# Editing a minibinder against a DUF4262 protein

The target is a DUF4262 domain-containing protein from Methylobacteriaceae.

Target sequence: MADRLRREHDNAQRPIGIRSFENEDGRWAHTVGLIDHGMPELMVTGLDRDTGVAVLRKATQDIIDRSGAVDGDVSDRIADRSVMFRALPLERAGRYAMEAANRAPSQFHALQVVWPDGEGHFPWMPGCDPDVARAQAVIADLDPPSAGYAPRPF

Starting binder sequence: MEFVELHLPDGSLYMFPKSEGMSSDEFEVIRNILTEREDLRDFEDLLRFVERLEREEENEFGVSRDVAEKLVDFLEDNREEFDVFFDKYRR

Predicted complex (target, then binder):
Amino acid sequence: MADRLRREHDNAQRPIGIRSFENEDGRWAHTVGLIDHGMPELMVTGLDRDTGVAVLRKATQDIIDRSGAVDGDVSDRIADRSVMFRALPLERAGRYAMEAANRAPSQFHALQVVWPDGEGHFPWMPGCDPDVARAQAVIADLDPPSAGYAPRPF
Amino acid sequence: MEFVELHLPDGSLYMFPKSEGMSSDEFEVIRNILTEREDLRDFEDLLRFVERLEREEENEFGVSRDVAEKLVDFLEDNREEFDVFFDKYRR
Repeated sequence: MADRLRREHDNAQRPIGIRSFENEDGRWAHTVGLIDHGMPELMVTGLDRDTGVAVLRKATQDIIDRSGAVDGDVSDRIADRSVMFRALPLERAGRYAMEAANRAPSQFHALQVVWPDGEGHFPWMPGCDPDVARAQAVIADLDPPSAGYAPRPF
Repeated sequence: MEFVELHLPDGSLYMFPKSEGMSSDEFEVIRNILTEREDLRDFEDLLRFVERLEREEENEFGVSRDVAEKLVDFLEDNREEFDVFFDKYRR
């Protein structure tokens, strides 16, 4: 009995879920439970169901291995091309990741995993394929990363 | 941290941290039960089945009492994830 109660309170043992959605608002996926591990939730848009889930699976492993991520961080461990983590406005992220936001309302925050076009341009860069940019503006517009963003803890 | 994974029919995924004392082989027992016992219709059916294995000295899955106890604890800790599996896969 006491063993189970202790395990039920151990956030590091909580599973991480990945949910996928496709409707008139667009296509997106998000994690649920990364907050329990002290990490931001992760989101991705504009990919088919299987690809989006696979991207978030790899992004989840990557963010765990590196003990977090902040706005502007780049990873080459998730997809063939480097991706960038981008902070999302809290209200917008919560609308698209409602289960995650409801699970940890005071702690909830999210990063979008942003992928580049075939030429390596991210959505905010001049010359990015307009279809790639639009596919990734489902949750929020993606502005260039800020130079004043706090560095990731090491 | 390493994970064991449960893939749902709708493409969703659950990543369970490997805990000390639960191996990938032990988690595979759960997948094998779900594959071979399609008559288990919900979480309570699964939980009762594994609890029965806990009480049996020999069982069709070759699971010791100690392992069955770990599986019961794992299932109870992750009820919501398995409820989703049954809702999507078994009705």

Nothing here comes from a binding experiment: every structure and every effect is a computed prediction.

## Mutant 1: p.Tyr14Phe and p.Glu20Gln

Together, p.Tyr14Phe and p.Glu20Gln are expected to enhance affinity greatly over the starting design. Position 14 lies on the binder's second strand, which pairs with a target strand. Phenylalanine keeps the ring against target Gly17 and Arg19 but gives up tyrosine's hydrogen bond to Arg19. In the following loop, Glu20 had no lasting contact, whereas Gln20 hydrogen-bonds to the backbone of target Gln13. An amide can donate to a backbone carbonyl, which a carboxylate cannot.

Binder Asp73 also loses its salt bridges to target Arg4 and Arg7, so these appear dispensable. This comparison cannot divide the credit between the edits. Both are carried forward, and the mutant becomes the reference, the best design so far.

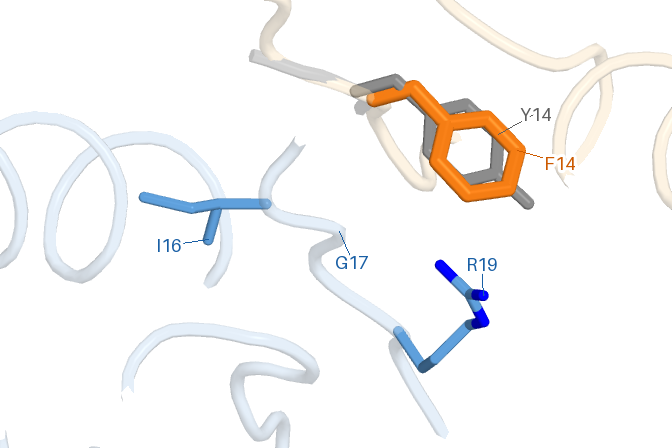
The p.Tyr14Phe edit beside target Ile16, Gly17 and Arg19, with the old side chain in gray, the new one in orange and target residues in blue. These views use one predicted model apiece and draw its polar contacts as dashes; the text follows the consensus of the predictions, so the two can differ.

## Mutant 2: p.Gln20Asn

The edit p.Gln20Asn is expected to reduce affinity. Asparagine offers the same amide on a side chain one carbon shorter, and it only grazes target Gln13. The hydrogen bond to that residue's backbone is gone, which suggests that reach matters as well as chemistry. The reference keeps Gln20.

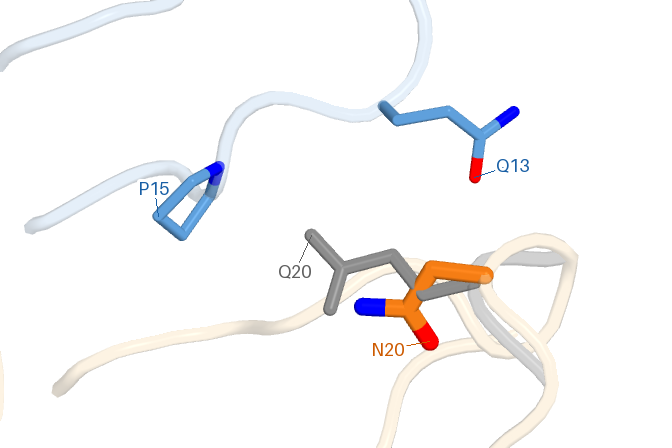
The p.Gln20Asn edit with target Gln13 and Pro15.

## Mutant 3: p.Pro17Tyr and p.Gln20Ile

A large reduction in affinity is expected from p.Pro17Tyr with p.Gln20Ile. The mutant cannot be placed reliably on the target, so its contacts are unknown. In the reference, binder Pro17 rests against target Gln13 and Arg14. Tyrosine is much bulkier and lacks proline's backbone constraint, while isoleucine cannot make the side-chain hydrogen bond of Gln20. Either could be responsible, and neither is kept.

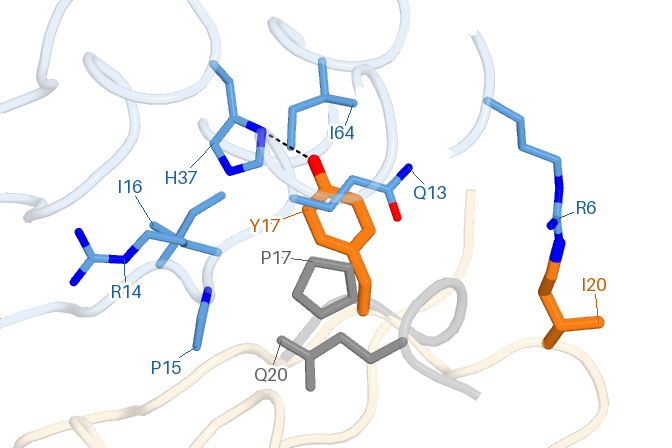
The p.Pro17Tyr and p.Gln20Ile edits near target residues including Gln13, Arg14, Pro15 and Ile16.

## Mutant 4: p.Gly11Leu and p.Gln20Tyr

Combining p.Gly11Leu with p.Gln20Tyr is expected to reduce affinity sharply, and no dependable binding mode emerges. Binder Gly11 begins the second strand, just brushing target Arg49 and Val53. Glycine tolerates backbone angles that leucine disfavors, so the edit may strain the turn. Tyr20, meanwhile, replaces the amide that reached target Gln13 with a large ring. The effects cannot be separated, and the reference stands.

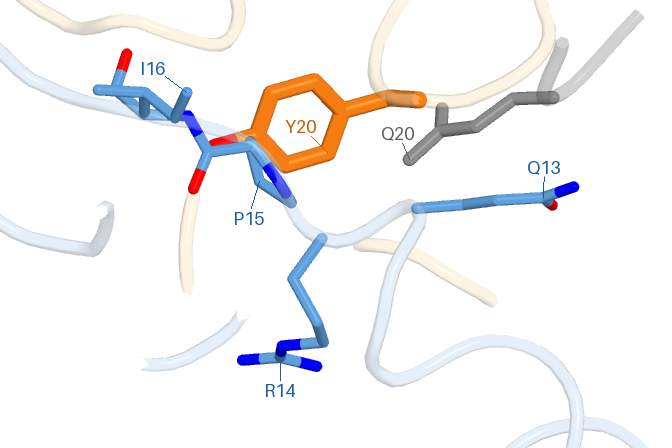
The p.Gln20Tyr edit, superimposed on the reference complex, with target Gln13, Arg14, Pro15 and Ile16.

## Mutant 5: p.Asp10Leu

On its own, p.Asp10Leu is expected to reduce affinity greatly. Binder Asp10 sits in the loop between the first and second strands, and its backbone hydrogen-bonds to target Arg49. With leucine, the position of the whole binder becomes uncertain. Any residue has a backbone, so the side chain presumably matters indirectly: aspartate often stabilizes tight turns, and its charge suits a neighboring arginine. Leucine offers neither benefit and is dropped.

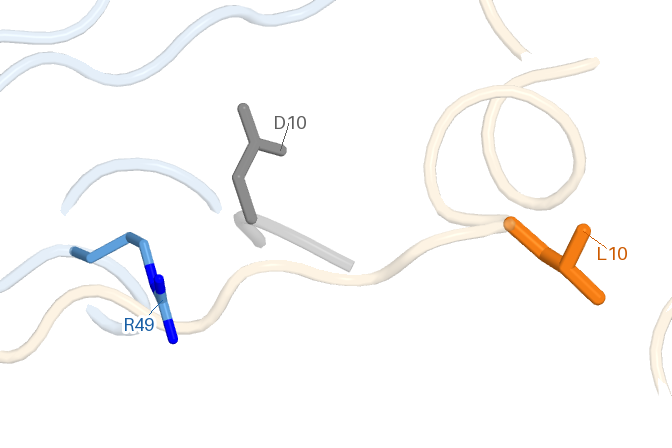
The p.Asp10Leu edit, overlaid on the reference complex, beside target Arg49.

## Mutant 6: p.Asp10Ser

With p.Asp10Ser, affinity is expected to fall. The complex can still be modelled, but Ser10 makes only glancing contact with target Arg49 and the backbone hydrogen bond disappears. Binder Met15 also loses contact with target Ile16, while binder Phe3 gains contact with target Gln61. A small polar residue may suit the turn better than leucine without holding it as aspartate does. Asp10 stays.

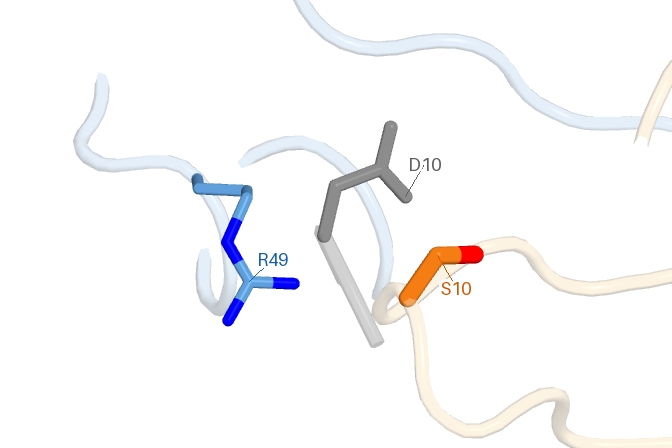
The p.Asp10Ser edit beside target Arg49.

## Mutant 7: p.Asp10Ser and p.Met15Tyr

The pair p.Asp10Ser and p.Met15Tyr is expected to reduce affinity severely, leaving no trustworthy model of the complex. Ser10 alone was less damaging, which points to an added cost from Tyr15. In the reference, binder Met15 pairs its backbone with target Ile16 and lays its side chain against Ile16 and the helix residues Arg57 and Thr60. A rigid aromatic ring probably fits poorly where flexible methionine lies between strand and helix. Both edits are discarded.

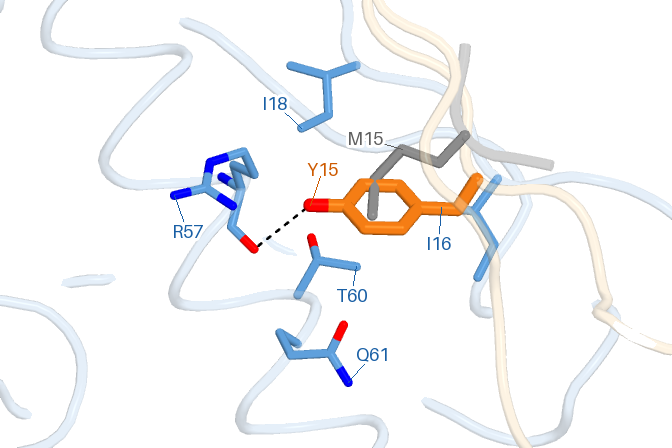
The p.Met15Tyr edit among target Ile16, Ile18, Arg57, Thr60 and Gln61.

## Mutant 8: p.Phe14Tyr and p.Gln20Asn

Introducing p.Phe14Tyr and p.Gln20Asn is expected to reduce affinity greatly. Tyr14 regains its hydrogen bond to target Arg19, while Asn20 again falls short of bonding with target Gln13. A new salt bridge between binder Glu81 and target Arg103 does not compensate.

Asn20 alone cost less, so phenylalanine appears preferable at position 14, at least in this background. The contacts do not explain why, and they show that an extra hydrogen bond need not improve a design. The reference is unchanged.

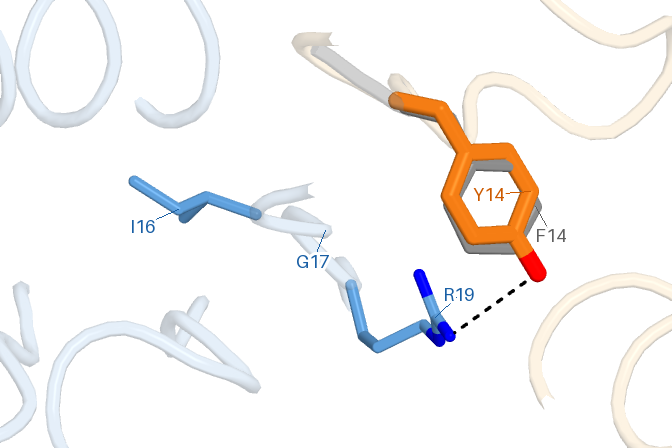
The p.Phe14Tyr edit with target Ile16, Gly17 and Arg19.

## Mutant 9: p.Leu13Ala

Trimming a side chain with p.Leu13Ala is expected to reduce affinity. Binder Leu13, on the second strand, pairs its backbone with target Ile18 and nestles against Ile18, Val53 and Arg57. Alanine preserves the backbone hydrogen bonding but loses that side-chain packing. Strand pairing evidently benefits from a nonpolar group large enough to reach the target helix, and Leu13 is retained.

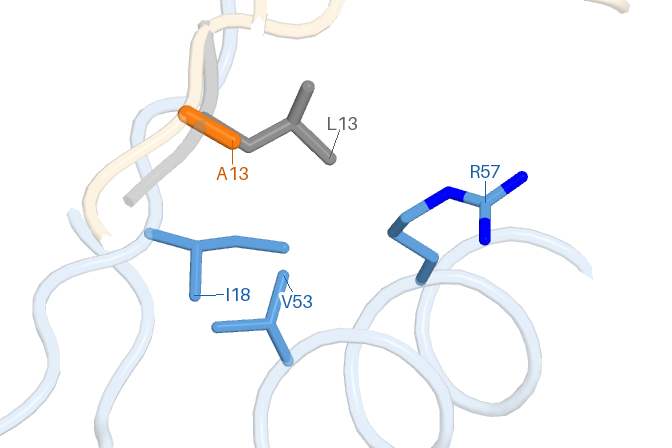
The p.Leu13Ala edit with target Ile18, Val53 and Arg57.

## Mutant 10: p.Pro9Gln

Reduced affinity is expected for p.Pro9Gln. Binder Pro9 only skims target Arg49, and Gln9 makes no persistent contact, so direct interactions explain little. Proline may instead stiffen the loop that presents binder Asp10 and leads into the second strand. It remains in the reference.

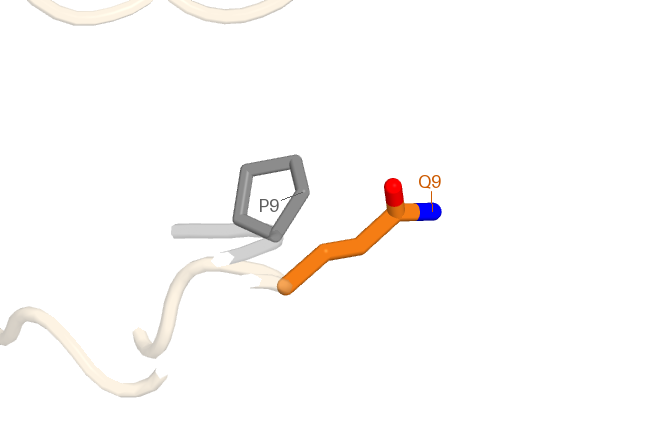
The p.Pro9Gln edit, with no target residue near enough to be shown.

## Mutant 11: p.Asp10Glu and p.Met15Asp

The edits p.Asp10Glu and p.Met15Asp are expected to reduce affinity heavily, and the binder's placement becomes unreliable. Glu10 preserves the charge near target Arg49, but its extra length may not suit the turn. Asp15 puts a short, charged side chain where methionine covered target Ile16 and Thr60, which is probably costly even with target Arg57 nearby. Their separate shares are unknown, and neither goes forward.

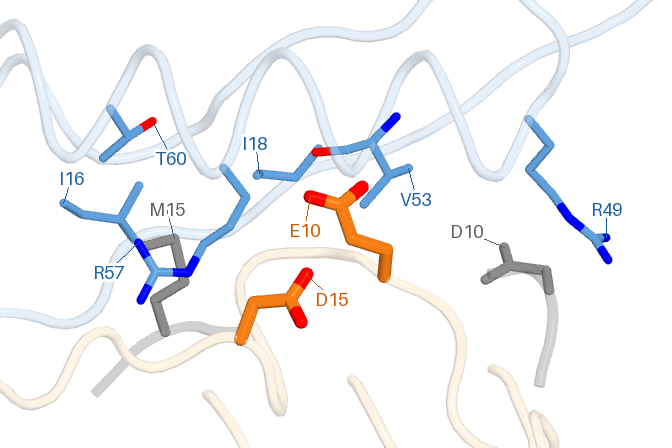
The p.Met15Asp and p.Asp10Glu edits, superimposed on the reference complex, with target Ile16, Ile18, Arg49, Val53, Arg57 and Thr60.

## Mutant 12: p.Phe3Tyr and p.Phe16Met

Affinity is expected to drop steeply with p.Phe3Tyr and p.Phe16Met, and the mutant yields no credible bound arrangement. In the reference, binder Phe3 on the first strand leans against target Ile16 and Ile64, while binder Phe16 on the second covers target Pro15. Tyrosine brings a hydroxyl to a nonpolar patch, and methionine removes a flat ring of the kind that stacks well on proline. Either could contribute, and both phenylalanines stay.

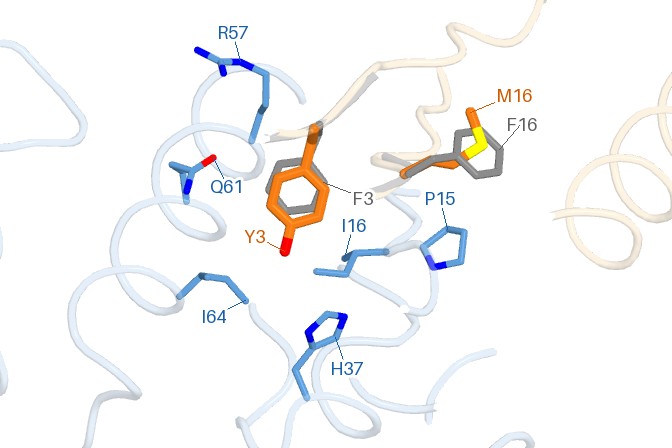
The p.Phe3Tyr and p.Phe16Met edits near target residues including Pro15, Ile16, Gln61 and Ile64.

## Mutant 13: p.Met15Val

The single edit p.Met15Val is expected to reduce affinity greatly. Valine is hydrophobic and favors strands, yet the complex can no longer be modelled with confidence. Its short, branched side chain probably cannot span the space from target Ile16 to Arg57 and Thr60. Alongside the tyrosine and aspartate mutants, this suggests that position 15 needs a long, flexible, nonpolar residue. The reference keeps Met15.

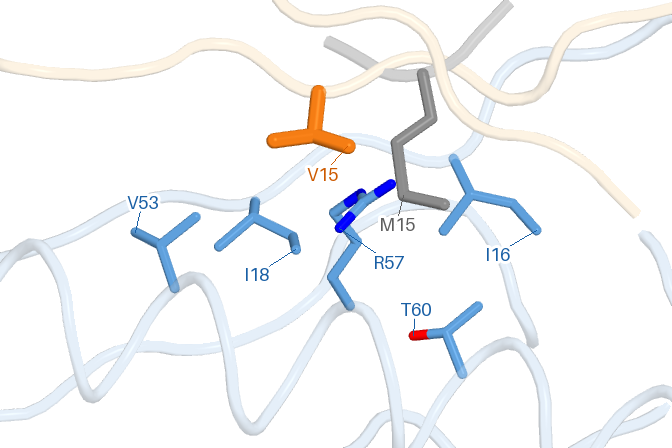
The p.Met15Val edit among target Ile16, Ile18, Val53, Arg57 and Thr60.

## Mutant 14: p.Leu8Ala

The edit p.Leu8Ala is expected to enhance affinity. Position 8 lies on the binder's first strand, and neither leucine nor alanine makes sustained contact with the target there. The changes appear on the second strand: binder Ser12 now lies against target Arg19 and hydrogen-bonds to the backbone of target Ser20, and the backbone of binder Leu13 bonds to Arg19.

In exchange, binder Met15 leaves target Thr60, and binder Glu5 loses its packing against target Arg57 while keeping the salt bridge. The smaller residue may let the hairpin settle further along the target strand. This mutant becomes the reference.

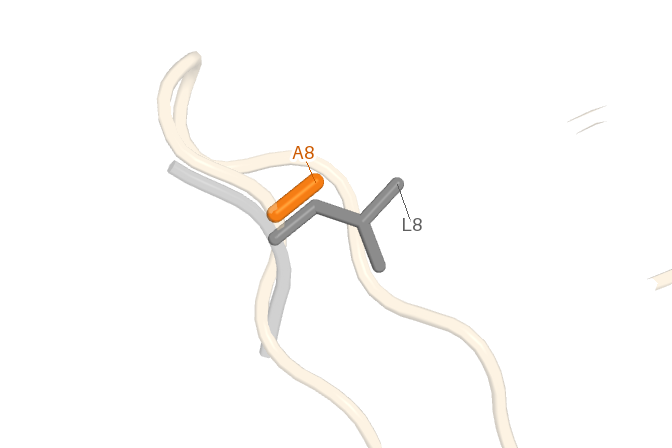
The p.Leu8Ala edit, which has no target residue close enough to draw.

## Mutant 15: p.Glu5Pro and p.Lys88Asn

Against the new reference, p.Glu5Pro with p.Lys88Asn is expected to reduce affinity greatly. Pro5 cannot maintain the salt bridge from the binder's first strand to target Arg57, and having no backbone NH, it may also disturb that strand. On the binder's third helix, Asn88 loses the salt bridge that lysine made with target Glu99. The edit also removes a positive charge from beside target Arg19, but any relief appears outweighed. Neither edit can be blamed alone, and neither is kept.

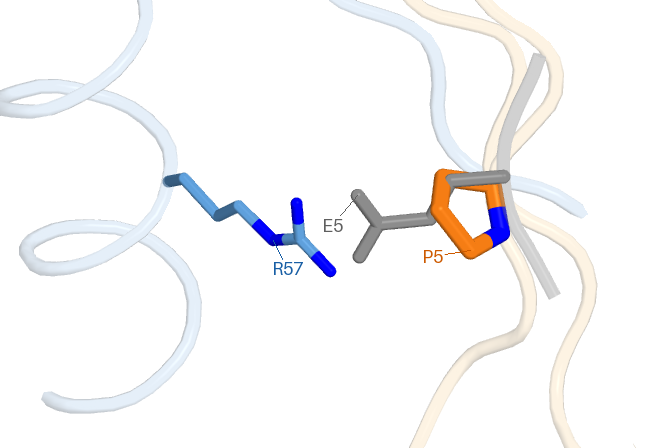
The p.Glu5Pro edit beside target Arg57.

## Mutant 16: p.Ser19Phe and p.Lys88Asp

A large loss of affinity is expected from p.Ser19Phe and p.Lys88Asp. In the loop after the second strand, the backbone of binder Ser19 hydrogen-bonds to target Gln13, whereas bulky Phe19 hardly meets it. Asp88 reverses the charge that paired with target Glu99 and gains no stable contact with target Arg19. Binder Ser12 also loses its bond to target Ser20.

Both mutants lacking Lys88 fare poorly, but each carries another edit, so the lysine's value remains an inference. The reference stands.

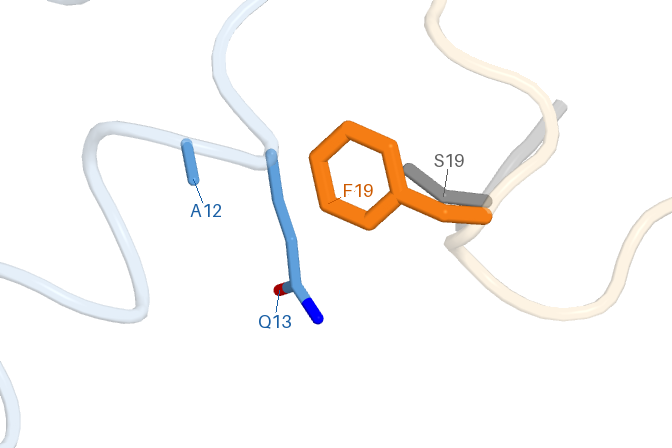
The p.Ser19Phe edit with target Ala12 and Gln13.

## Mutant 17: p.Ser12Leu

Making p.Ser12Leu is expected to reduce affinity. Leucine still lies against target Arg19 but cannot reproduce serine's hydrogen bond to the backbone of target Ser20. Binder Gly11 forms a backbone bond with Ser20 instead, while binder Met15 loses contact with target Ile18. A small hydroxyl seems to suit this end of the strand better than hydrophobic bulk, and Ser12 stays.

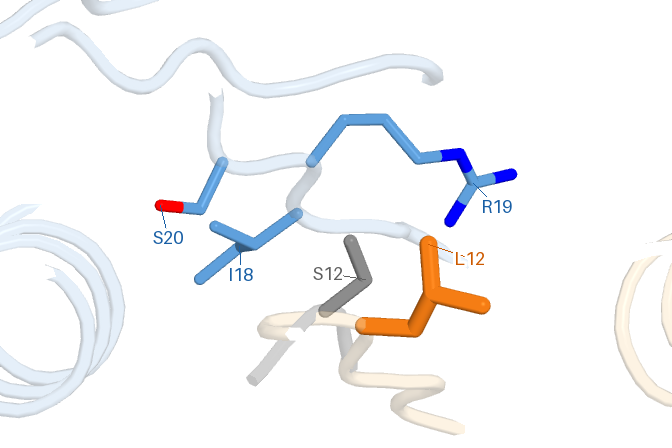
The p.Ser12Leu edit with target Ile18, Arg19 and Ser20.

## The best design and what the target wants

The best design is mutant 14, which carries p.Leu8Ala, p.Tyr14Phe and p.Glu20Gln. It is expected to enhance affinity greatly relative to the start, and its interface is predicted with confidence.

Final binder sequence: MEFVELHAPDGSLFMFPKSQGMSSDEFEVIRNILTEREDLRDFEDLLRFVERLEREEENEFGVSRDVAEKLVDFLEDNREEFDVFFDKYRR

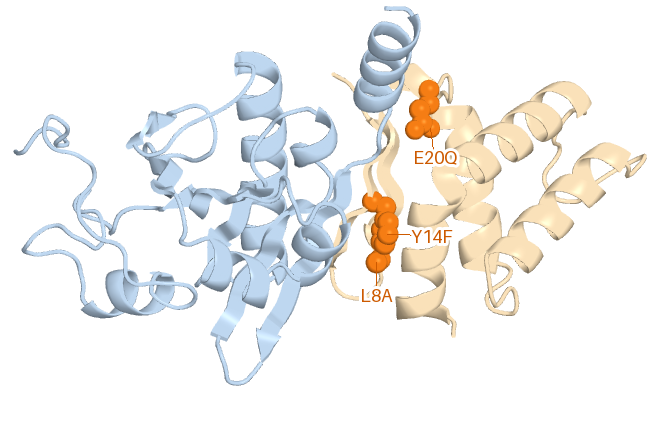
The whole final complex, with the target in pale blue, the binder in pale orange and side chains that differ from the start as orange spheres.

The predictions favor a binder strand that pairs with target Ile16 and Ile18 and presents well-fitted nonpolar side chains. Binder Leu13 should reach target Val53 and Arg57, flexible Met15 should lie against target Ile16, Ile18 and Arg57, and Phe14 should cover target Arg19. Binder Phe3, Phe16 and Pro17 extend this surface, though they were changed only in pairs of edits.

Around that core, the models favor polar groups of the right length: binder Gln20 for the backbone of target Gln13, Ser12 for the backbone of target Ser20, and Asp10 in the turn beside target Arg49. The turn also does better with Pro9 and with a small residue at position 8. Salt bridges from binder Glu5 to target Arg57 and from binder Lys88 to target Glu99 look worth keeping, although neither was tested alone.

The predictions argue against shortening binder residues 13 or 20, putting leucine at 10 or 12, and placing a branched residue at 15, where aromatic and charged side chains also look unsuitable.